Scientist: The target is DNA-directed RNA polymerase subunit Rpo5 from Pyrobaculum aerophilum: MSRISLGVKEVTVIPREEAKELLKRMKLRPWQLPWIRASDPLAQKAGAKPGDVLKIVRESPTAGEAVVYRLVVPG

The starting design is an antibody Fv: VH: QVQLVESGGGVVQPGRSLRLSCAASGFTFDNYDMHWVRQAPGKGLEWVAVIFDLLPKQYYTDSVKGRFTISRDNSKNTLYLQMNTLRAEDTAVYYCARELRKKLKIYYYILDVWGKGTTVTVSS VL: DIQMTQSPSSLSASVGDRVTITCRASQSIGSYLNWYQQKPGKAPKLLIYAASRLESGVPSRFSGSGSGTDFTLTISSLQPEDFATYYCQQDRDYLLTFGGGTKVEIK

Predicted complex (target, then binder):
Amino acid sequence: MSRISLGVKEVTVIPREEAKELLKRMKLRPWQLPWIRASDPLAQKAGAKPGDVLKIVRESPTAGEAVVYRLVVPG
Amino acid sequence: QVQLVESGGGVVQPGRSLRLSCAASGFTFDNYDMHWVRQAPGKGLEWVAVIFDLLPKQYYTDSVKGRFTISRDNSKNTLYLQMNTLRAEDTAVYYCARELRKKLKIYYYILDVWGKGTTVTVSS
Amino acid sequence: DIQMTQSPSSLSASVGDRVTITCRASQSIGSYLNWYQQKPGKAPKLLIYAASRLESGVPSRFSGSGSGTDFTLTISSLQPEDFATYYCQQDRDYLLTFGGGTKVEIK
């Protein structure tokens, strides 16, 4: 199993201020983000801990890049 | 200046309750995960609990689970520790601490600001 | 839980000595290891984070090394103001744990 999935260009923890701006723009509470476990290889590669928001940038045939955000949870 | 000030310590009998407060100033309290850390007389540091900005659940060291509750009031810039069913082994100086994220290649997490501590003594 | 074992529990040394303190984790923690200094009656103060990075304002005589399970704090030339207790702390997990501490006494 790859440590970073094929098609993933970048995985990073985003700064807390950036995460809050994102959630405000999306009109979401933090726990309404899709989750990722701290044990997931992507979360581990980024050094993410529970309470972080992880930014995942993937290649996209239609948009060039697709960005998804996930809340890091225990497990 | 960034500052944390604990209060609410005292001398109580076993089985009683106390509520500790930690007043924060000089920073945007809402943006930080916060911890309680205690130190028994003549002993080392022991982590007690964490409350997160972005997660809705709090976590505790095993010895205090079910007895202690960490909470925060962001409108008052205040962190709390409700300590119920106190035992002699809970006797300690209690510190509140702010977690700061340090970025190198990835993020590392430190307790960068500590309060002066408040003393809790549980004795019969 | 990740347990941190620190040694020695205490030591005595002279000004100018090289002092070495070790910390062992019960499982691999990568470089997620911090060192704190605590003087009597005071709150702890961060010295080193990420196993080896000096915090701003910390004298260069302090250094940290190690990764995985075994870590070392070194004071290259002990000064009178270094009389204190030193703690390692892992931040690999959100359930933080500290070592038992090393008290450094200056003769």
């Amino acid at each position: 199993m790859s440590r970073i999935s094929l098609g993933v260009k970048e995985v990073t923890v985003i700064p807390r201020e950036e995460a809050k701006e994102l959630l405000k723009r999306m009109k979401l509470r933090p726990w309404q983000l899709p989750w990722i476990r701290a044990s997931d290889p992507l979360a581990q590669k980024a050094g993410a801990k529970p309470g972080d928001v992880l930014k995942i940038v993937r290649e996209s045939p239609t948009a060039g890049e697709a960005v998804v955000y996930r809340l890091v949870v225990p497990g | 200046q960034v500052q944390l000030v604990e209060s609410g310590g005292g001398v109580v009998q076993p089985g009683r309750s106390l509520r500790l407060s930690c007043a924060a100033s000089g920073f945007t309290f809402d943006n930080y995960d916060m911890h309680w850390v205690r130190q028994a007389p003549g002993k080392g540091l022991e982590w007690v609990a964490v409350i997160f900005d972005l997660l809705p659940k709090q976590y505790y060291t095993d010895s205090v689970k079910g007895r202690f509750t960490i909470s925060r009031d962001n409108s008052k810039n205040t962190l709390y520790l409700q300590m119920n069913t106190l035992r002699a082994e809970d006797t300690a100086v209690y510190y509140c601490a702010r977690e700061l994220r340090k970025k190198l290649k990835i993020y590392y997490y430190i307790l960068d600001v500590w309060g002066k501590g408040t003393t809790v003594t549980v004795s019969s | 839980d990740i347990q941190m074992t620190q040694s020695p529990s205490s030591l005595s040394a002279s000004v100018g000595d090289r002092v070495t303190i070790t910390c062992r984790a019960s499982q691999s923690i990568g470089s997620y290891l911090n060192w704190y200094q605590q003087k009597p009656g005071k709150a702890p103060k961060l010295l080193i984070y990420a196993a080896s990075r000096l915090e701003s304002g910390v004298p260069s005589r302090f250094s940290g090394s190690g990764s995985g399970t075994d870590f070392t704090l070194t004071i290259s030339s002990l000064q009178p103001e270094d009389f204190a207790t030193y703690y390692c702390q892992q931040d690999r997990d959100y359930l933080l744990t500290f070592g038992g501490g090393t008290k450094v006494e200056i003769k």

How does it sit on the target?

Colleague: The structures, and every verdict on binding, are computed rather than measured. Numbering runs sequentially along each chain, not by an antibody scheme.

Heavy-chain Asp33 and Asp53 form salt bridges with target Arg16, and Asp53 also pairs with target Lys20. Heavy-chain Phe52, Leu54, Leu55 and Pro56 cover a largely nonpolar surface including target Pro30, Trp31, Pro50 and Leu71. CDR-H3 reaches target Val13 and the stretch from Ala46 to Asp52, while light-chain Tyr94 rests against target Pro50 and Pro74.

Scientist: Heavy-chain Leu55 touches target Pro50, Gly51 and Leu71. Does Leu55→Trp hurt or help predicted binding?

Colleague: It hurts. Tryptophan keeps target Leu71 and reaches Trp35, Val73 and Pro74, but leaves Pro50 and Gly51. The ring probably cannot settle where leucine fits.

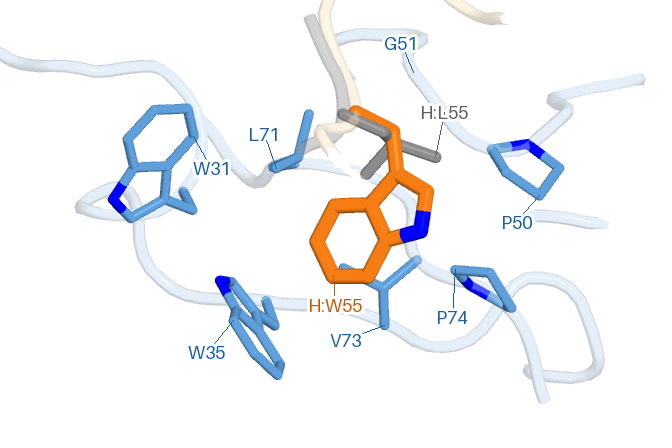
Heavy-chain Leu55→Trp, with the old side chain gray, the new one orange, and target residues including Trp35, Pro50 and Leu71 blue. The close-ups each come from a single predicted structure, whose polar contacts are dashed; the discussion ignores those that don't recur across predictions.

Scientist: Heavy-chain Leu54 lies against target Arg16 and Pro30. With Leu54→Ile, is the binder predicted to become less sticky?

Colleague: Yes, much less sticky. Isoleucine keeps those neighbours and adds target Lys20, so the contacts don't explain the loss. Branching close to the backbone may suit this loop poorly.

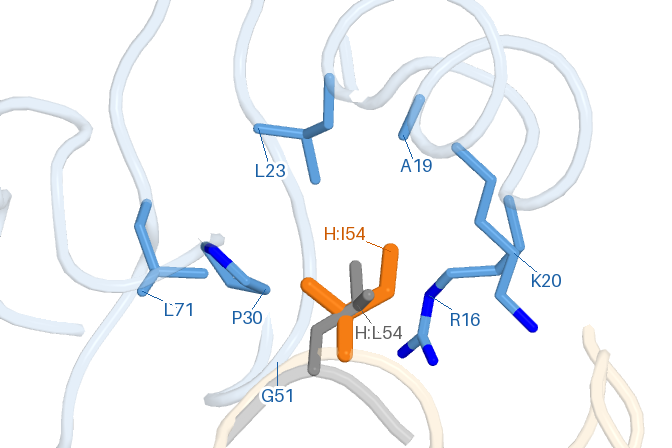
Heavy-chain Leu54→Ile near target Arg16, Lys20 and Pro30.

Scientist: Heavy-chain Asp33 pairs with target Arg16. Is Asp33→Ser harmful or helpful to the modelled complex?

Colleague: Very harmful. The binder can no longer be placed reliably, so its contacts are unknown. A plausible cause is that neutral serine cannot balance arginine's charge.

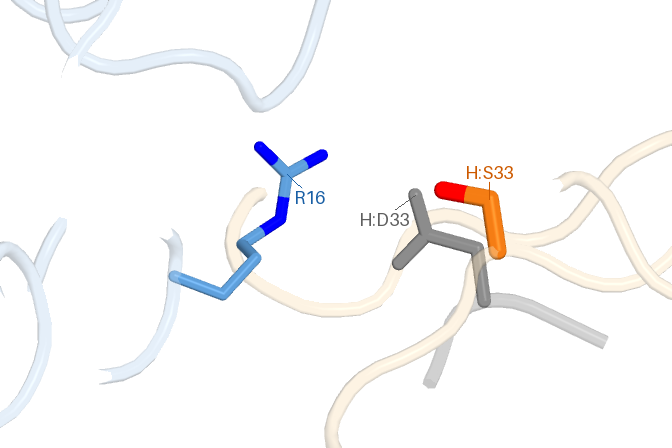
Heavy-chain Asp33→Ser with target Arg16.

Scientist: Heavy-chain Tyr107 leans on target Val13. How should Tyr107→Ala rank against the starting design?

Colleague: Above it in predicted binding, so this becomes the best design so far. Alanine still touches target Val13, adds Gly47, and makes a backbone-to-backbone hydrogen bond with target Ala46. Removing the ring probably lets the loop lie closer.

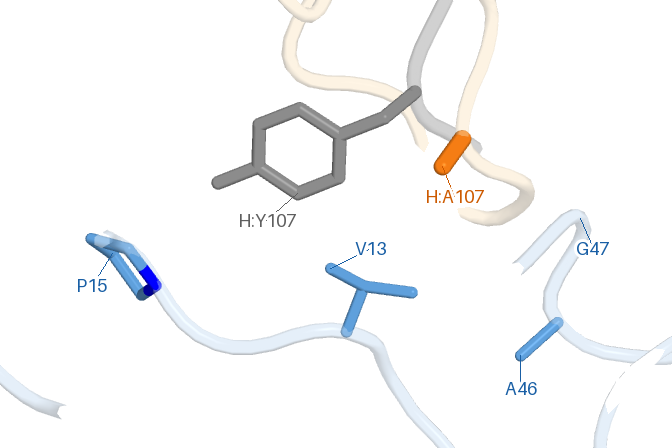
Heavy-chain Tyr107→Ala beside target Val13, Ala46 and Gly47.

Scientist: Heavy-chain Phe52 sits against target Pro50. If I add Phe52→Tyr to that design, does predicted binding go down?

Colleague: Yes, it drops. The ring still meets target Pro50, but heavy-chain Leu55 loses target Gly51 and Leu71, and a backbone hydrogen bond between light-chain Asp91 and target Lys49 disappears. Accommodating the hydroxyl may shift the surrounding interface.

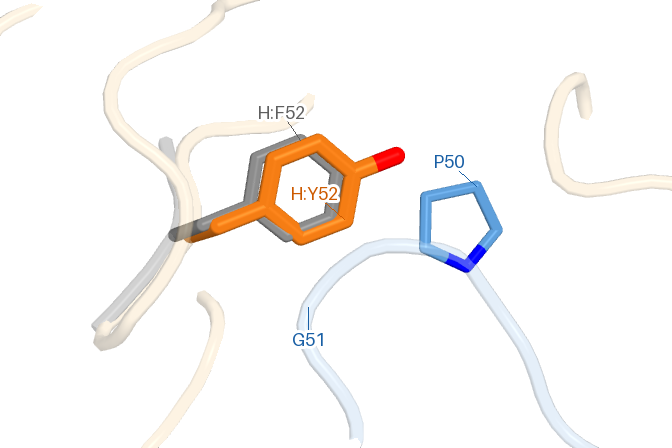
Heavy-chain Phe52→Tyr beside target Pro50 and Gly51.

Scientist: Take heavy-chain Asn31→Ile and Leu54→Ala with light-chain Tyr32→Ser. The asparagine hydrogen-bonds to target Lys20, the leucine touches target Arg16 and Pro30, and the tyrosine meets target Gly47. Does this trial hurt or help?

Colleague: It hurts predicted binding badly, and no dependable arrangement of the complex emerges. Removing a hydrogen-bonding group while shrinking large side chains probably strips away too much, but no single mutation can be blamed.

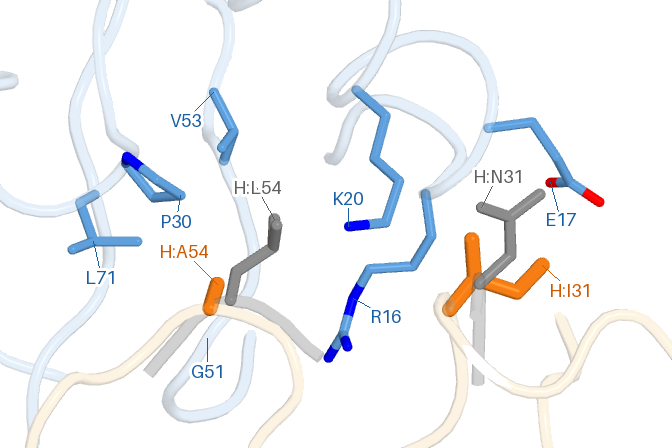
Heavy-chain Leu54→Ala and Asn31→Ile with target Arg16, Lys20 and Pro30.

Scientist: In the best design so far, heavy-chain Glu99 forms a salt bridge with target Lys49. Is Glu99→Asn harmful or helpful?

Colleague: It is predicted to be very harmful. Asparagine only grazes target Lys49, which also loses its hydrogen bond with light-chain Asp91. A shorter, uncharged side chain probably offers the lysine less favorable surroundings.

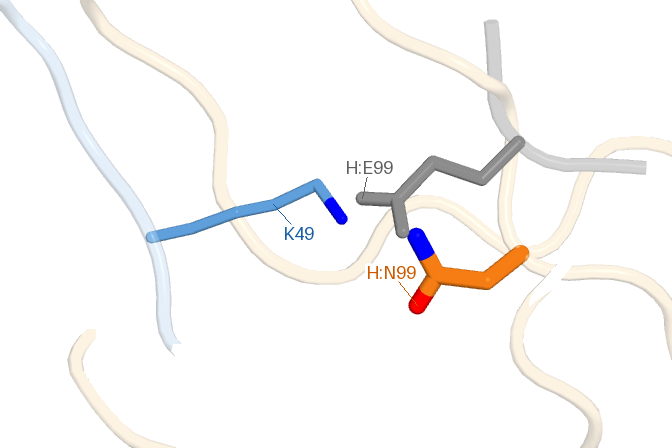
Heavy-chain Glu99→Asn with target Lys49.

Scientist: Back to heavy-chain Asp33, the partner of target Arg16. Where does Asp33→Gly rank against the best design so far?

Colleague: Far below it in computed binding. Glycine makes no lasting contact, and heavy-chain Asp53 loses its salt bridge with target Lys20. Together with the serine result, this suggests that the carboxylate matters.

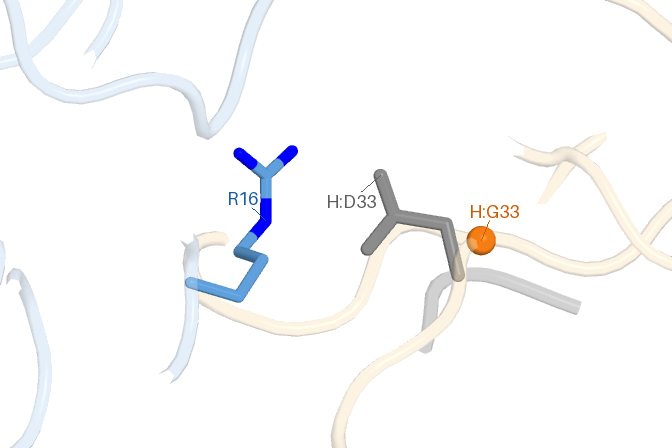
Heavy-chain Asp33→Gly with target Arg16.

Scientist: Consider heavy-chain Asp30→Glu, Arg101→Ile and Tyr109→His together. Asp30 has a backbone hydrogen bond with target Lys20, and Arg101 touches target Val13 and bonds to its backbone. Tyr109 lies against target Lys49 and hydrogen-bonds to target Asp52. Does predicted binding go down?

Colleague: Yes, sharply. Glutamate keeps the backbone bond, but isoleucine finds no steady partner and histidine retains only target Lys49. Heavy-chain Ala107 also trades its bond with target Ala46 for one with Gly47. CDR-H3 seems to shift, though the mutations' effects cannot be separated.

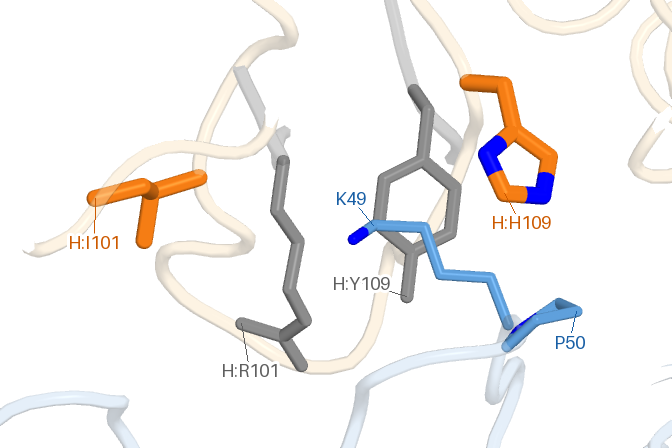
Heavy-chain Tyr109→His and Arg101→Ile near target Lys49 and Pro50, with the old binder overlaid on the new pose.

Scientist: What about heavy-chain Tyr59→Leu and Ile106→Arg with light-chain Tyr32→Phe? Tyr59 touches target Pro74, Ile106 skims target Lys45 through Gly47, and Tyr32 meets target Gly47. Do they hurt or help?

Colleague: They hurt predicted binding greatly. Leucine keeps target Pro74, arginine rests on target Gly47, and phenylalanine just brushes target Lys49. Heavy-chain Glu99 loses its salt bridge, and heavy-chain Ala107 its bond with target Ala46. These indirect changes may matter, but no individual mutation is isolated.

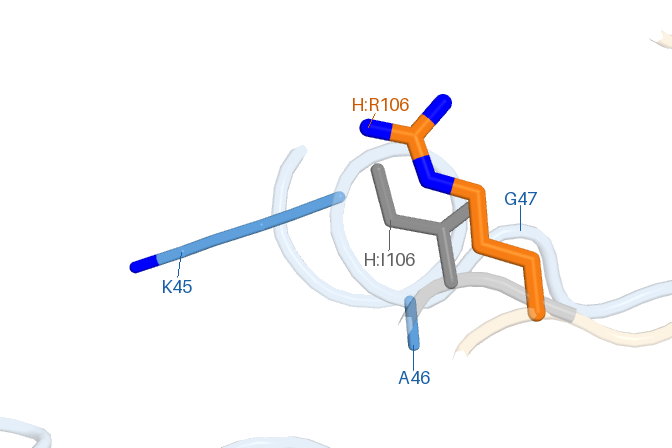
Heavy-chain Ile106→Arg beside target Lys45, Ala46 and Gly47.

Scientist: Heavy-chain Lys103 has no consistent contact with the target. With Lys103→Leu, is the binder expected to become less sticky?

Colleague: No, it is predicted to become stickier, and the mutation is carried forward alongside heavy-chain Ala107. Leucine settles against target Val13 and Pro15, probably covering a nonpolar patch that suits charged lysine poorly.

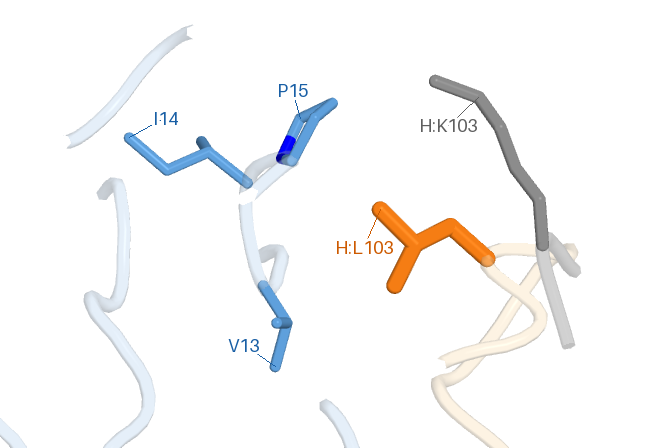
Heavy-chain Lys103→Leu beside target Val13, Ile14 and Pro15.

Scientist: Heavy-chain Arg101 now forms a salt bridge with target Asp52 while lying near the like charge of target Arg16. Is Arg101→Gln harmful or helpful to the modelled complex?

Colleague: Very harmful. Glutamine touches target Arg16, but the salt bridge is gone, and heavy-chain Leu55 leaves target Pro50 and Gly51. The attraction to Asp52 apparently outweighs any repulsion from Arg16.

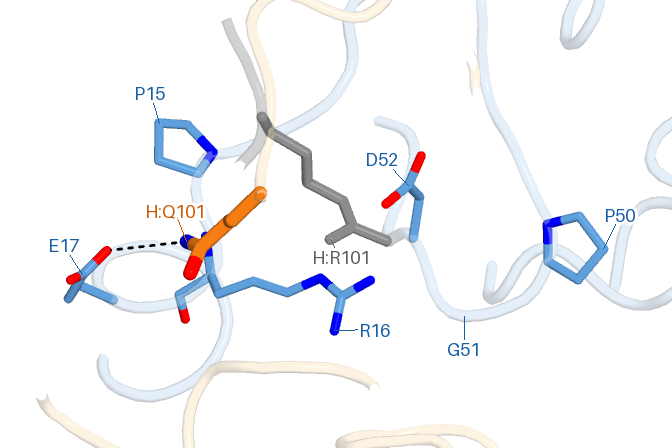
Heavy-chain Arg101→Gln near target Arg16 and Asp52.

Scientist: Take heavy-chain Leu100→Gly and Leu104→Gly with light-chain Tyr94→Phe. Neither leucine holds a steady contact, while the tyrosine touches target Pro50 and Pro74. How does this trial rank against the best design so far?

Colleague: Above it in predicted binding, so all three mutations stay. Phenylalanine keeps both prolines, Gly104 grazes target Thr12, and Gly100 has no regular partner. Heavy-chain Glu99 actually loses its salt bridge with target Lys49, so that pairing appears dispensable here. The contacts don't explain the gain, and no one mutation can take the credit.

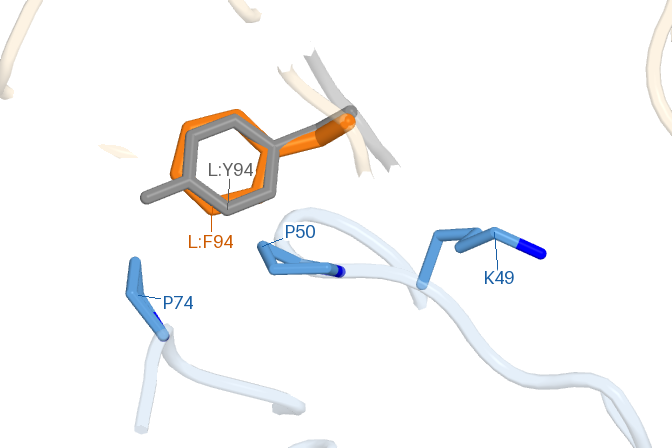
Light-chain Tyr94→Phe near target Lys49, Pro50 and Pro74.

Scientist: Heavy-chain Tyr109 now lies against target Lys49 and Asp52, hydrogen-bonding to Asp52 and to the backbone of target Gly47 and Lys49. If I introduce Tyr109→Pro, does predicted binding go down?

Colleague: No, it holds roughly steady, and the best design so far keeps tyrosine. Proline only touches target Lys49. The lost hydrogen bonds may be worth little overall, or proline's rigidity may compensate.

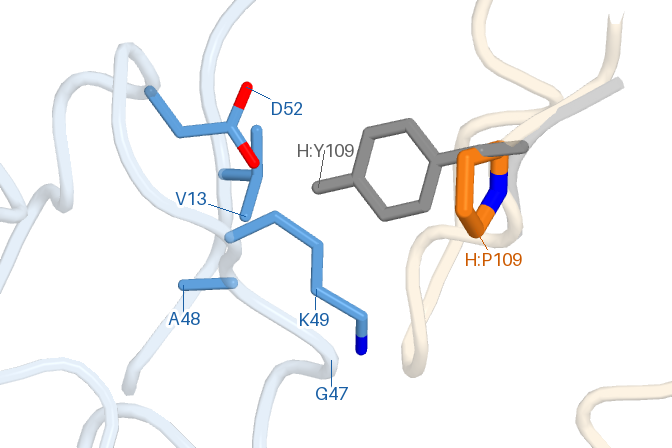
Heavy-chain Tyr109→Pro beside target Gly47, Lys49 and Asp52.

Scientist: Consider heavy-chain Leu54→Met, Leu55→Ala and Tyr109→Arg. Leu54 touches target Arg16, Lys20 and Pro30, Leu55 covers target Pro50, Gly51 and Leu71, and Tyr109 sits as just described. Does the combination hurt or help?

Colleague: It hurts predicted binding and is not kept. Methionine adds target Gly51, alanine retains only target Pro50, and arginine brings positive charge against target Lys49. Lost packing and repulsion are both plausible causes, but this trial cannot distinguish them.

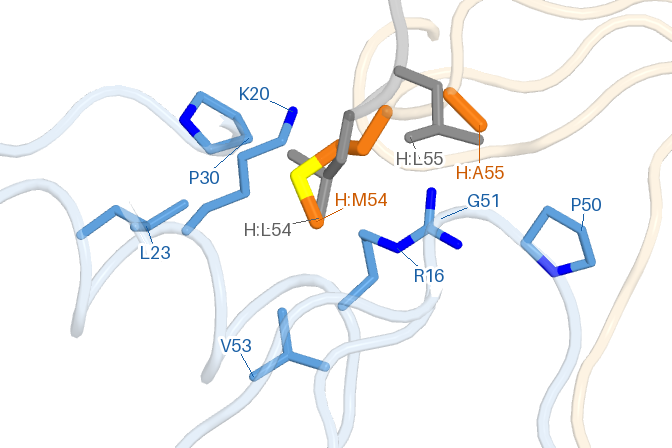
Heavy-chain Leu54→Met and Leu55→Ala near target Arg16, Pro30, Pro50 and Gly51.

Scientist: Which design is best overall?

Colleague: The one with heavy-chain Leu100→Gly, Lys103→Leu, Leu104→Gly and Tyr107→Ala, plus light-chain Tyr94→Phe. It is predicted to bind far better than the start, with a confidently modelled interface.

Its sequence is: VH: QVQLVESGGGVVQPGRSLRLSCAASGFTFDNYDMHWVRQAPGKGLEWVAVIFDLLPKQYYTDSVKGRFTISRDNSKNTLYLQMNTLRAEDTAVYYCAREGRKLGKIAYYILDVWGKGTTVTVSS VL: DIQMTQSPSSLSASVGDRVTITCRASQSIGSYLNWYQQKPGKAPKLLIYAASRLESGVPSRFSGSGSGTDFTLTISSLQPEDFATYYCQQDRDFLLTFGGGTKVEIK

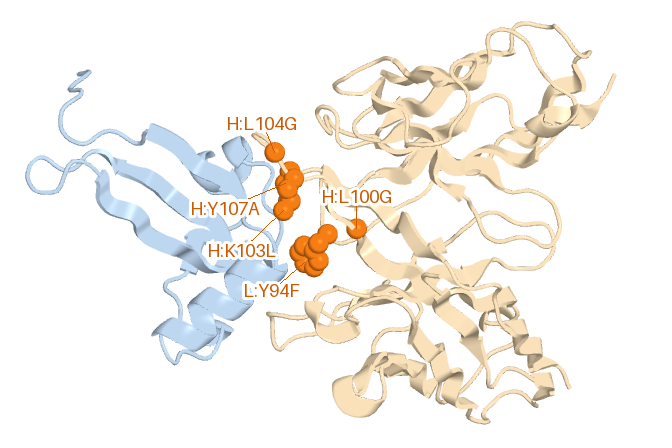
The whole final complex, with the target pale blue, the binder pale orange, and side chains that differ from the start as orange spheres.

Scientist: So what does this target want from a binder?

Colleague: The predictions favor matched charges: acidic side chains at heavy-chain 33 and 53 facing the target's Arg16 and Lys20 patch, and arginine at heavy-chain 101 for target Asp52. They also prefer glutamate to asparagine at heavy-chain 99, although its salt bridge does not persist.

On the nonpolar surfaces, they favor phenylalanine at heavy-chain 52 and leucines at 54 and 55, with an aromatic ring retained at light-chain 94. Around target Val13, they favor leucine at heavy-chain 103 and a small residue at 107 that lets the backbones meet. Heavy-chain 109 tolerates proline as well as tyrosine.

They argue against removing the charges at heavy-chain 33, 99 or 101, or introducing tyrosine at 52, isoleucine at 54 or tryptophan at 55. At those last two positions, reaching new target residues does not translate into better predicted binding.